# Side-chain requirements of a nanobody against a Herbaspirillum DUF2513 protein

The site on this DUF2513 domain-containing protein from Herbaspirillum posed a problem of mixed chemistry. Its helices, strands and loops placed hydrophobic side chains beside charged groups and exposed backbone, so a binder had to cover nonpolar surface without leaving buried polar atoms unpaired. All structures and outcomes below reflect a model's predictions, and none was measured at the bench.

Target sequence: MKRDKALMGEILKQLASFGTLYGDVEKIQSALPGQVAPEVILHHLRLLYDRGLAAVDMHNFWRVTDQGYDALEAGGDLFSKHDAPPPGHRGIDN

Starting nanobody (VHH): QVQLVETGGGLVQPGGSLRLSCTASGFGIKFFSMNWVRQAPGKGLEWLSLIMGNFGFPSYADSVKGRFTISRDNAKNTLYLQMNSLQPDDTAVYFCARSKQNSDRPFELIFAHWGQGTQVTVSS

Modelled complex:
Amino acid sequence: MKRDKALMGEILKQLASFGTLYGDVEKIQSALPGQVAPEVILHHLRLLYDRGLAAVDMHNFWRVTDQGYDALEAGGDLFSKHDAPPPGHRGIDN
Amino acid sequence: QVQLVETGGGLVQPGGSLRLSCTASGFGIKFFSMNWVRQAPGKGLEWLSLIMGNFGFPSYADSVKGRFTISRDNAKNTLYLQMNSLQPDDTAVYFCARSKQNSDRPFELIFAHWGQGTQVTVSS
């Protein structure tokens, strides 16, 4: 299953939009434009997890990490390599 | 359209074994954490076990650890509970349920999509 960078960013944005609630695959699917298969959503959640941008608990509830918020505040460039991460409060203009 | 159906209960003697099944429809069990819970006569609900959806890690209550084993078959969309060394105080209605977030207390576990339950009776 291939990686869709735009979908990773959109999933992260939707997770952040849930406020104090965590997400699951159904809630994310309902929030995404179009019809994205649950397997594709789970694959991209795991990719966000691998990058430290999302976390999951034992009840399979997903949330955005602090690093995930940094990425969202930086305008969604999730794939910069070898960057010194900026402090989260000094994000770029979106 | 979301449904959970428990089967496999029955009458067994102490020391016996049963395997419970829980078939889900309307959602894929691999995307959620699934639970076994029981209710003994005149008592509240007791959480027994879960299996984590995307990683498949099991967890158990101390009261059943070593005797009960949770498993699943994602292709059949079916959750299982193997129960060994059954004792009379295991007599209960057994339910499967999906973990649900409490919107007021996000870390508090509540359950959704309860099945009808299956009766397990352990008596000599």
């Amino acid at each position: 299953m291939k990686r869709d960078k735009a979908l990773m960013g959109e999933i992260l944005k939707q997770l952040a939009s849930f406020g104090t609630l965590y997400g699951d695959v159904e809630k994310i699917q309902s929030a995404l434009p179009g019809q994205v298969a649950p397997e594709v959503i789970l694959h991209h959640l795991r990719l966000l997890y691998d990058r430290g941008l999302a976390a999951v608990d034992m009840h399979n509830f997903w949330r955005v990490t602090d690093q995930g918020y940094d990425a969202l505040e930086a305008g969604g460039d999730l794939f910069s390599k070898h960057d010194a991460p900026p402090p989260g409060h000094r994000g770029i203009d979106n | 359209q979301v449904q959970l159906v428990e089967t496999g209960g029955g009458l067994v003697q102490p020391g016996g074994s049963l395997r419970l099944s829980c078939t889900a429809s309307g959602f894929g069990i691999k995307f959620f954490s699934m639970n076994w819970v029981r209710q003994a006569p005149g008592k509240g609900l007791e959480w027994l076990s879960l299996i984590m959806g995307n990683f498949g890690f099991p967890s158990y209550a101390d009261s059943v650890k070593g005797r009960f084993t949770i498993s699943r078959d994602n292709a059949k969309n079916t959750l299982y509970l193997q129960m060994n060394s059954l004792q009379p105080d295991d007599t209960a209605v057994y339910f499967c349920a999906r973990s649900k977030q409490n919107s007021d207390r996000p870390f508090e576990l509540i359950f959704a999509h309860w099945g009808q339950g299956t009766q397990v009776t352990v008596s000599s």

Numbering is sequential along each chain and follows no antibody scheme. Initially, the binder's CDR1 reached from the target helices bearing V25 and L42 to the hairpin around target H59. CDR2 lay against target R46, Y49, M58 and W62, while CDR3 met target L21, Y22, H59 and F61. Each mutant was made from, and compared with, the current lead, meaning the best design up to that point. All substitutions were in the binder.

## 1. L109Y

L109Y left computed binding about the same. In CDR3, leucine had rested against target H59; tyrosine kept that contact, reached target F61 and hydrogen-bonded to target D57. Binder L50 also gained contact with target H59, and binder N54 a hydrogen bond to target R46. The added contacts brought no net benefit, and the starting design remained the current lead.

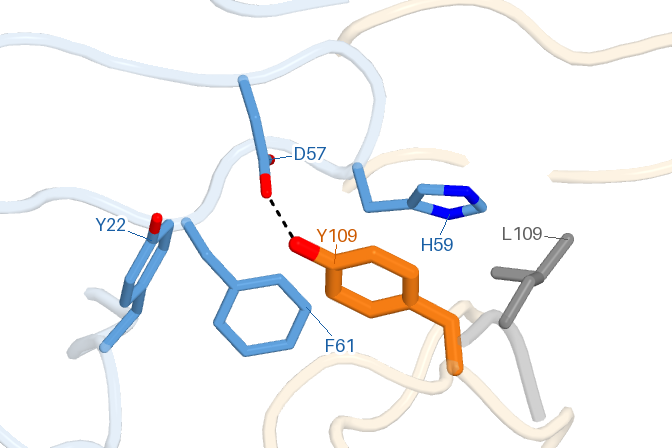
L109Y beside target Y22, D57, H59 and F61, with the old side chain in gray, the new one in orange and target residues in blue. Each close-up shows one of several predicted models, with close polar atoms joined by dashes; some don't hold up in repeat predictions, and the text doesn't count them.

## 2. S33Y

The S33Y mutant ranked worse and was set aside. This CDR1 serine had hydrogen-bonded to the backbone of target M58 and lain against target H59, whereas the tyrosine mutant could not be placed reliably. A large ring probably did not fit so close to the hairpin.

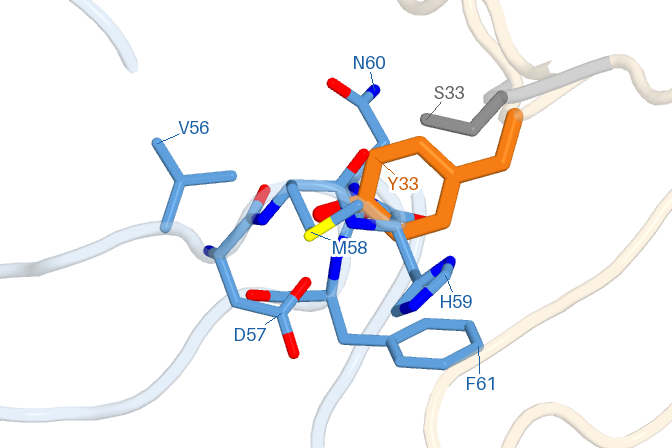
S33Y laid onto the earlier design's pose, with target V56 through F61.

## 3. N54A

Computed binding went up with N54A. In CDR2, asparagine had touched target L42 and W62 and made a side-chain hydrogen bond to target N60. Alanine kept only the W62 contact and the backbone hydrogen bonds to target R46 and N60. The amide may have cost more to strip of water than its bond repaid. This mutant became the current lead.

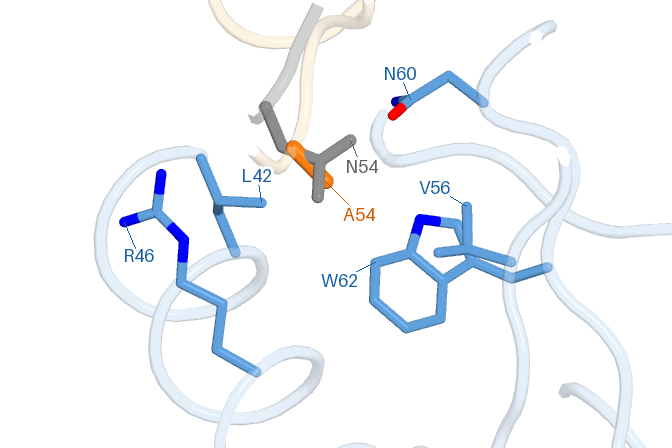
N54A among target L42, R46, V56, N60 and W62.

## 4. G53P

G53P ranked far worse, so glycine stayed. This CDR2 residue had only grazed target R46 and N60, yet proline left the complex without a dependable pose. Its ring restricts the backbone and removes the amide hydrogen, which plausibly disturbed the backbone bonds made by neighbouring binder A54.

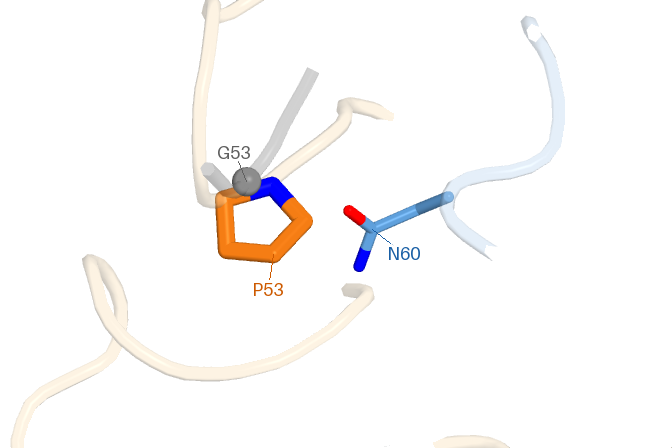
G53P next to target N60.

## 5. F31N

F31N sent computed binding sharply down and was rejected. The CDR1 phenylalanine had nestled among target V25, P38, E39 and L42, with its backbone bonded to target N60. No trustworthy arrangement emerged for asparagine, whose small polar amide was presumably a poor match for this largely nonpolar patch.

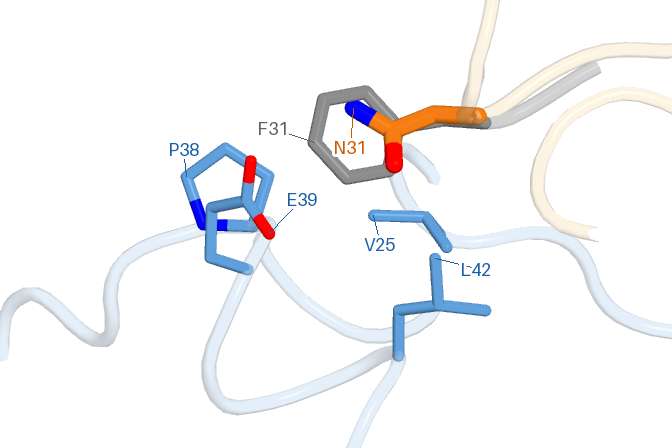
F31N superimposed on the earlier design's pose, with target V25, P38, E39 and L42.

## 6. S33A

With S33A, the ranking was essentially unchanged. In the current lead, serine hydrogen-bonded to the backbone of target M58 and N60; alanine lost these bonds but stayed against target H59. Set beside the tyrosine result, this suggested that small size mattered more than the hydroxyl. Serine was retained.

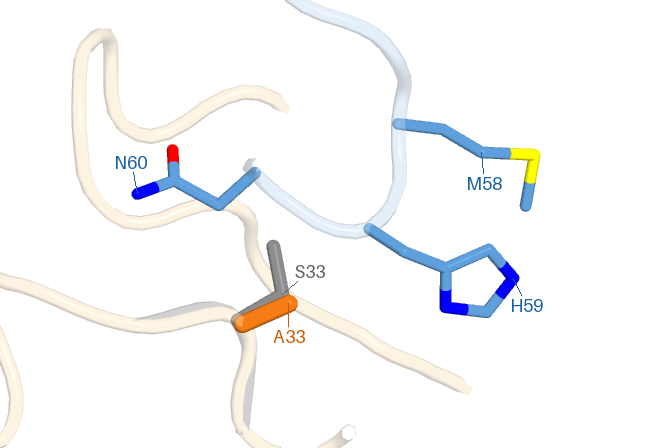
S33A beside target M58, H59 and N60.

## 7. F31T

F31T was expected to hurt binding severely and was not kept. It removed the ring that had covered target V25, P38, E39 and L42, and the binder's placement became uncertain. Threonine offers a methyl group, but was probably too short to span these helices.

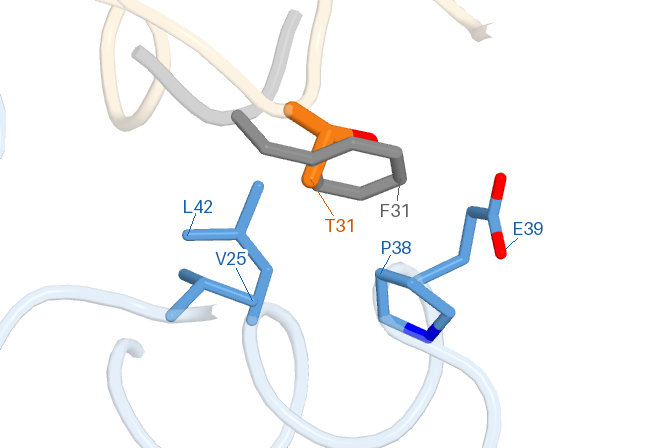
F31T facing target V25, P38, E39 and L42.

## 8. L109V

The L109V mutant ranked better and was carried forward. Where leucine had met only target H59, valine lay against both H59 and F61. Tyrosine had also reached target F61 without benefit, so that contact alone was an incomplete explanation. A compact, branched side chain may have fitted against these rings with less strain.

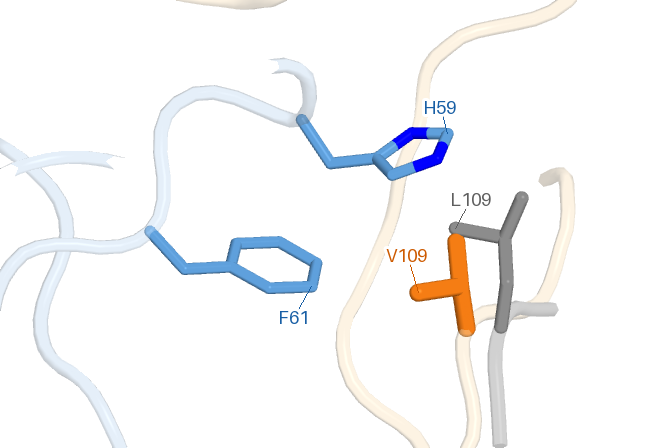
L109V with target H59 and F61.

## 9. L50Y

Computed binding fell steeply with L50Y, and leucine was kept. Both side chains at this CDR2 position contacted target M58, so the contacts did not explain the loss. One possibility was that the larger, more rigid tyrosine crowded its surroundings.

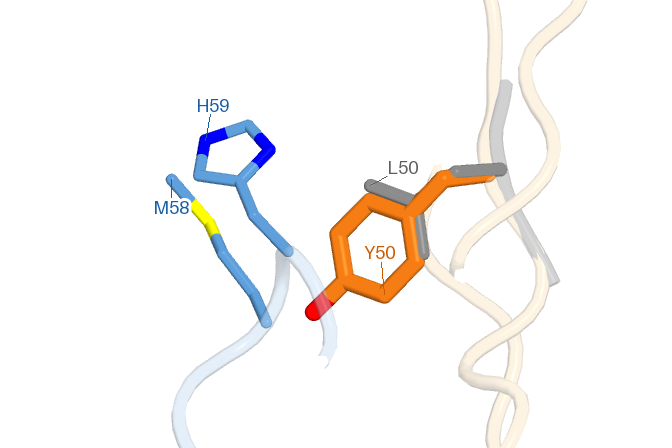
L50Y near target M58 and H59.

## 10. S103E

S103E was expected to help binding and entered the current lead. Serine and glutamate alike only brushed target L21, but binder P106 gained contact with target T20. No salt bridge appeared for the new carboxylate, so the benefit may have come indirectly, through the way CDR3 settled against this target loop.

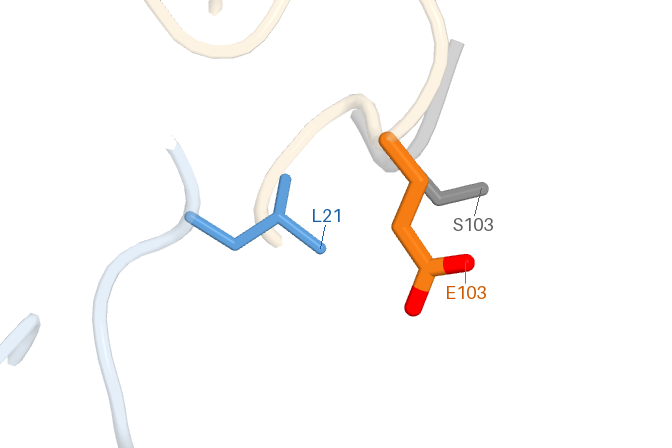
S103E beside target L21.

## 11. F57I/F107G

The double mutant F57I/F107G ranked better, and both substitutions were adopted. In CDR2, F57 had skimmed target R90, whereas isoleucine had no consistent partner. In CDR3, F107 had lacked a steady contact, and glycine lightly touched target Y22. These marginal contacts did not account for the gain. Removing poorly used rings may have eased the loops, but neither substitution was tested alone.

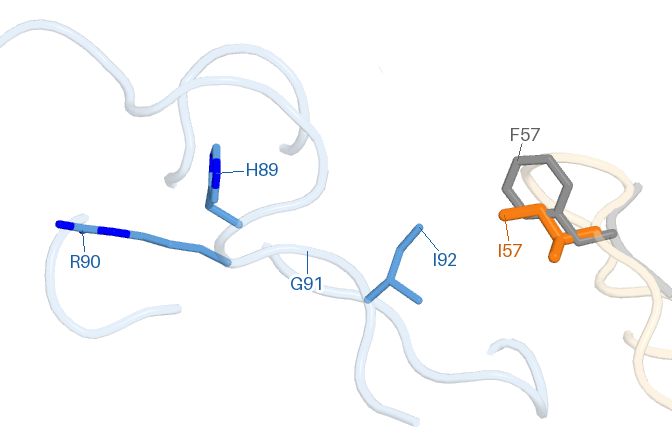
F57I, one of the paired substitutions, with target H89, R90, G91 and I92.

## 12. F32L

F32L lowered computed binding and was dropped. The CDR1 phenylalanine had lain against target D24 and E26; leucine lost both and made only a glancing contact with target N60. An aromatic ring, with its flat face and weakly positive edge, may have suited this acidic surface better than an aliphatic group.

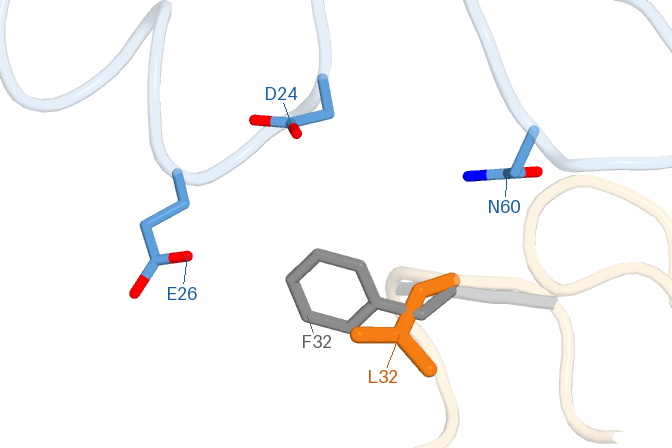
F32L near target D24, E26 and N60.

## 13. F55I

The F55I mutant ranked far worse. In the current lead, this CDR2 ring contacted target R46, Y49 and V56. Isoleucine scarcely reached V56, and a new contact between binder K30 and target E39 did not compensate. Arginine and tyrosine both offer flat surfaces that probably favored an aromatic partner. Phenylalanine stayed.

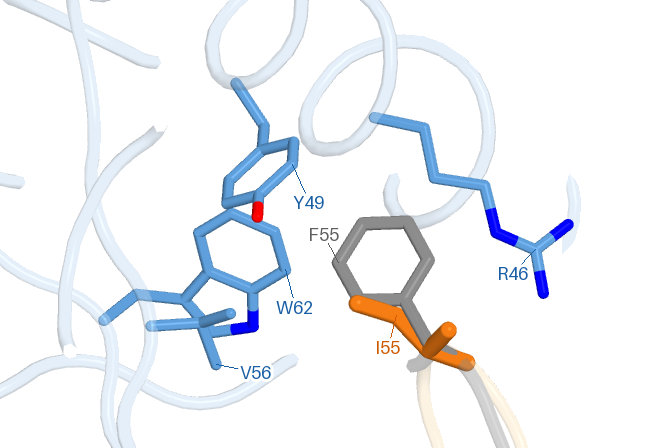
F55I among target R46, Y49, V56 and W62.

## 14. S33A/G53A

Together, S33A/G53A brought computed binding down, and neither was kept. Binder A33 again touched target H59 without serine's hydrogen bonds. Binder A53 gained a backbone bond to target N60, while binder F31 lost its own. Binder F55 also parted from target V56, and binder K30 met target E39. Because S33A alone had been neutral in an earlier lead, a shift caused by the methyl at position 53 seemed plausible, although a joint effect could not be excluded.

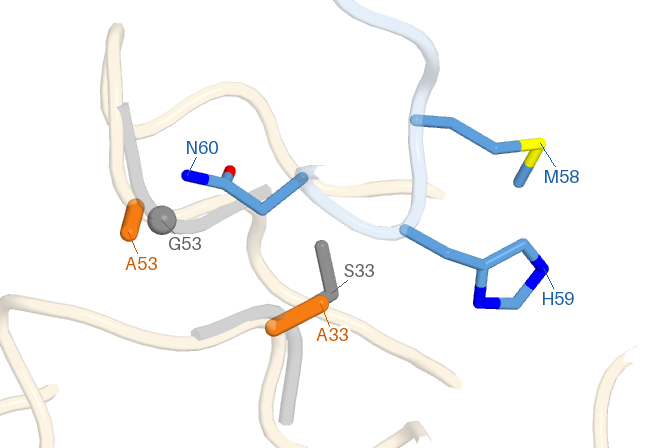
S33A/G53A alongside target M58, H59 and N60.

## 15. S59I

S59I made no appreciable difference to the ranking. In CDR2, isoleucine turned serine's faint contact with target M58 into fuller packing, but binder M52 lost contact with target V56. One hydrophobic contact may simply have been traded for another, and the current lead stood.

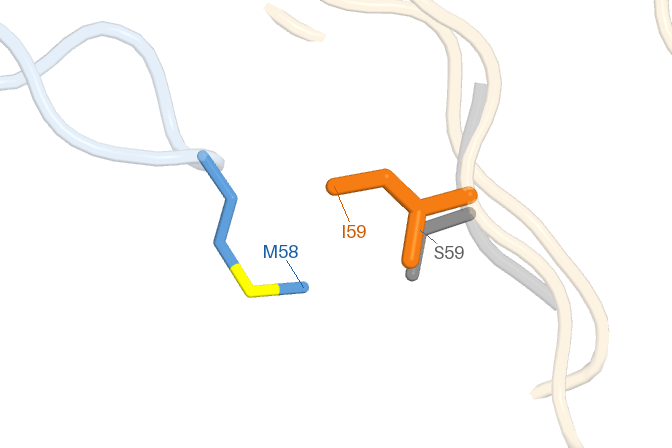
S59I next to target M58.

## 16. R98N

Computed binding held roughly steady with R98N. The CDR3 arginine had formed a salt bridge with target E26; asparagine found no lasting partner, and binder F32 lost contact with target D24. However, new salt bridges joined binder K100 to target E26 and binder E103 to target K27, which may have offset those losses. The substitution was not adopted.

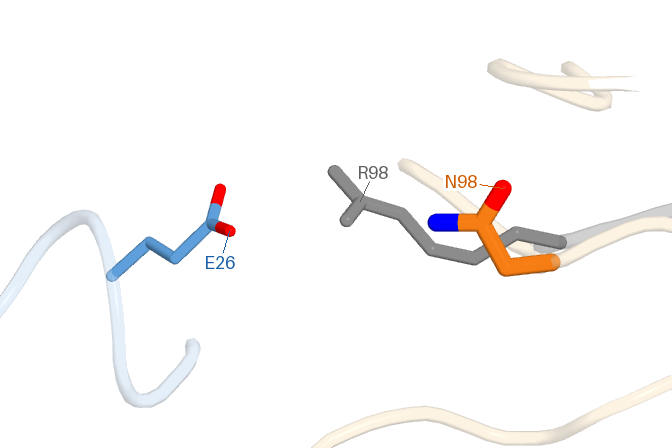
R98N with target E26.

## 17. A54Y

A54Y was expected to hurt binding, so alanine remained. Tyrosine lay against target L42 and R46, but gave up the backbone hydrogen bonds to target R46 and N60 and the contact with target W62. Its bulk probably held the CDR2 backbone away from those partners.

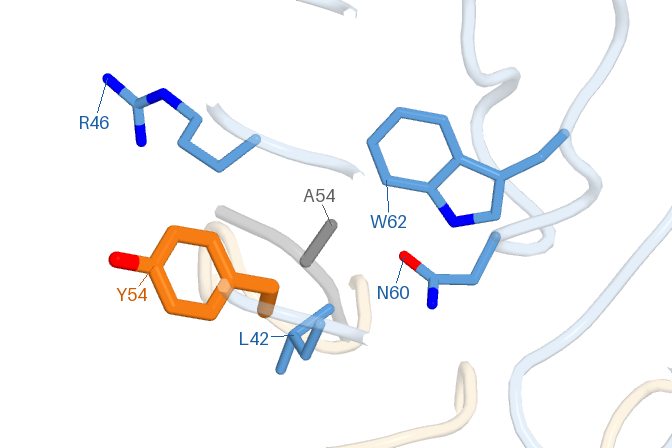
A54Y among target L42, R46, N60 and W62.

## 18. S33R/R98Y

The S33R/R98Y mutant ranked far worse and was discarded. It replaced both the serine bonded to the backbone of target M58 and N60 and the arginine paired with target E26, and no reliable pose resulted. Crowding at binder position 33 would agree with the S33Y result, but the two effects could not be separated.

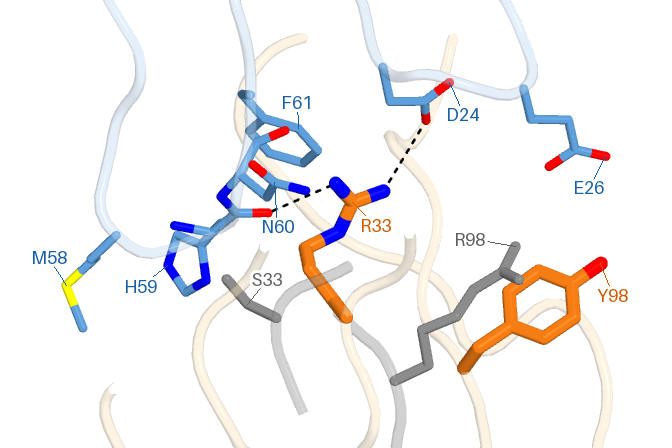
S33R/R98Y with target D24, E26 and M58 through F61.

## 19. F31N

F31N, now made in the current lead, reduced computed binding and was not retained. This time a pose was obtained: asparagine kept the backbone bond to target N60 and the contact with target V25, but lost target P38, E39 and L42. The intervening substitutions may have cushioned the change, yet the helical patch still appeared to prefer the ring.

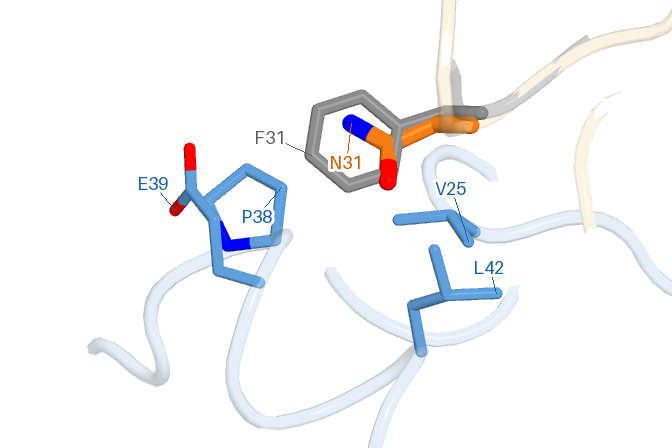
F31N facing target V25, P38, E39 and L42.

## The final design and what the target favored

The best design carried N54A/F57I/S103E/F107G/L109V. It ranked far better than the start, and its interface was predicted with confidence.

Final sequence: QVQLVETGGGLVQPGGSLRLSCTASGFGIKFFSMNWVRQAPGKGLEWLSLIMGAFGIPSYADSVKGRFTISRDNAKNTLYLQMNSLQPDDTAVYFCARSKQNEDRPGEVIFAHWGQGTQVTVSS

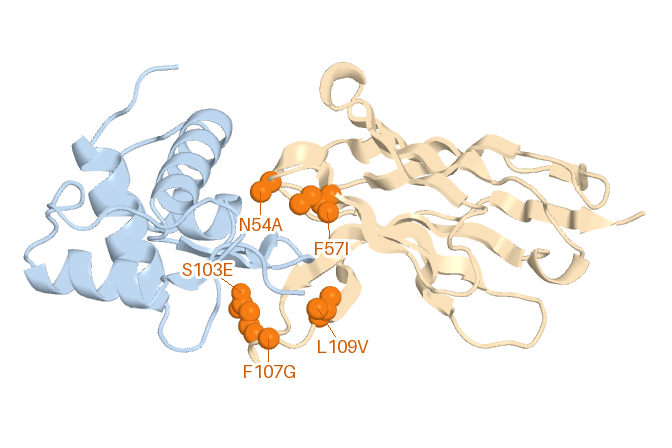
The whole final complex, with the target in pale blue, the binder in pale orange and side chains that differ from the start as orange spheres.

The predictions favored an interface carried by aromatic side chains: binder F31 on the patch formed by target V25, P38, E39 and L42, binder F55 against target R46, Y49 and V56, and binder F32 beside target D24 and E26. Near the target hairpin they favored small binder residues, namely serine or alanine at 33, glycine at 53 and alanine at 54, probably because these allowed close backbone hydrogen bonding. Modest aliphatic groups suited binder position 50, with leucine on target M58, and position 109, with valine on target H59 and F61.

Along the target loop from T20 to Y22, the preferred binder placed E103 alongside Q101 and P106, although the latter two were never varied. Isoleucine at 57 and glycine at 107 were favored as a pair, and the salt bridge from binder R98 appeared replaceable when a nearby lysine took over. The predictions argued against removing the rings at binder positions 31, 32 or 55, placing bulky residues at 33, 50 or 54, or introducing proline at 53. They also gave no reason to value extra contacts for their own sake.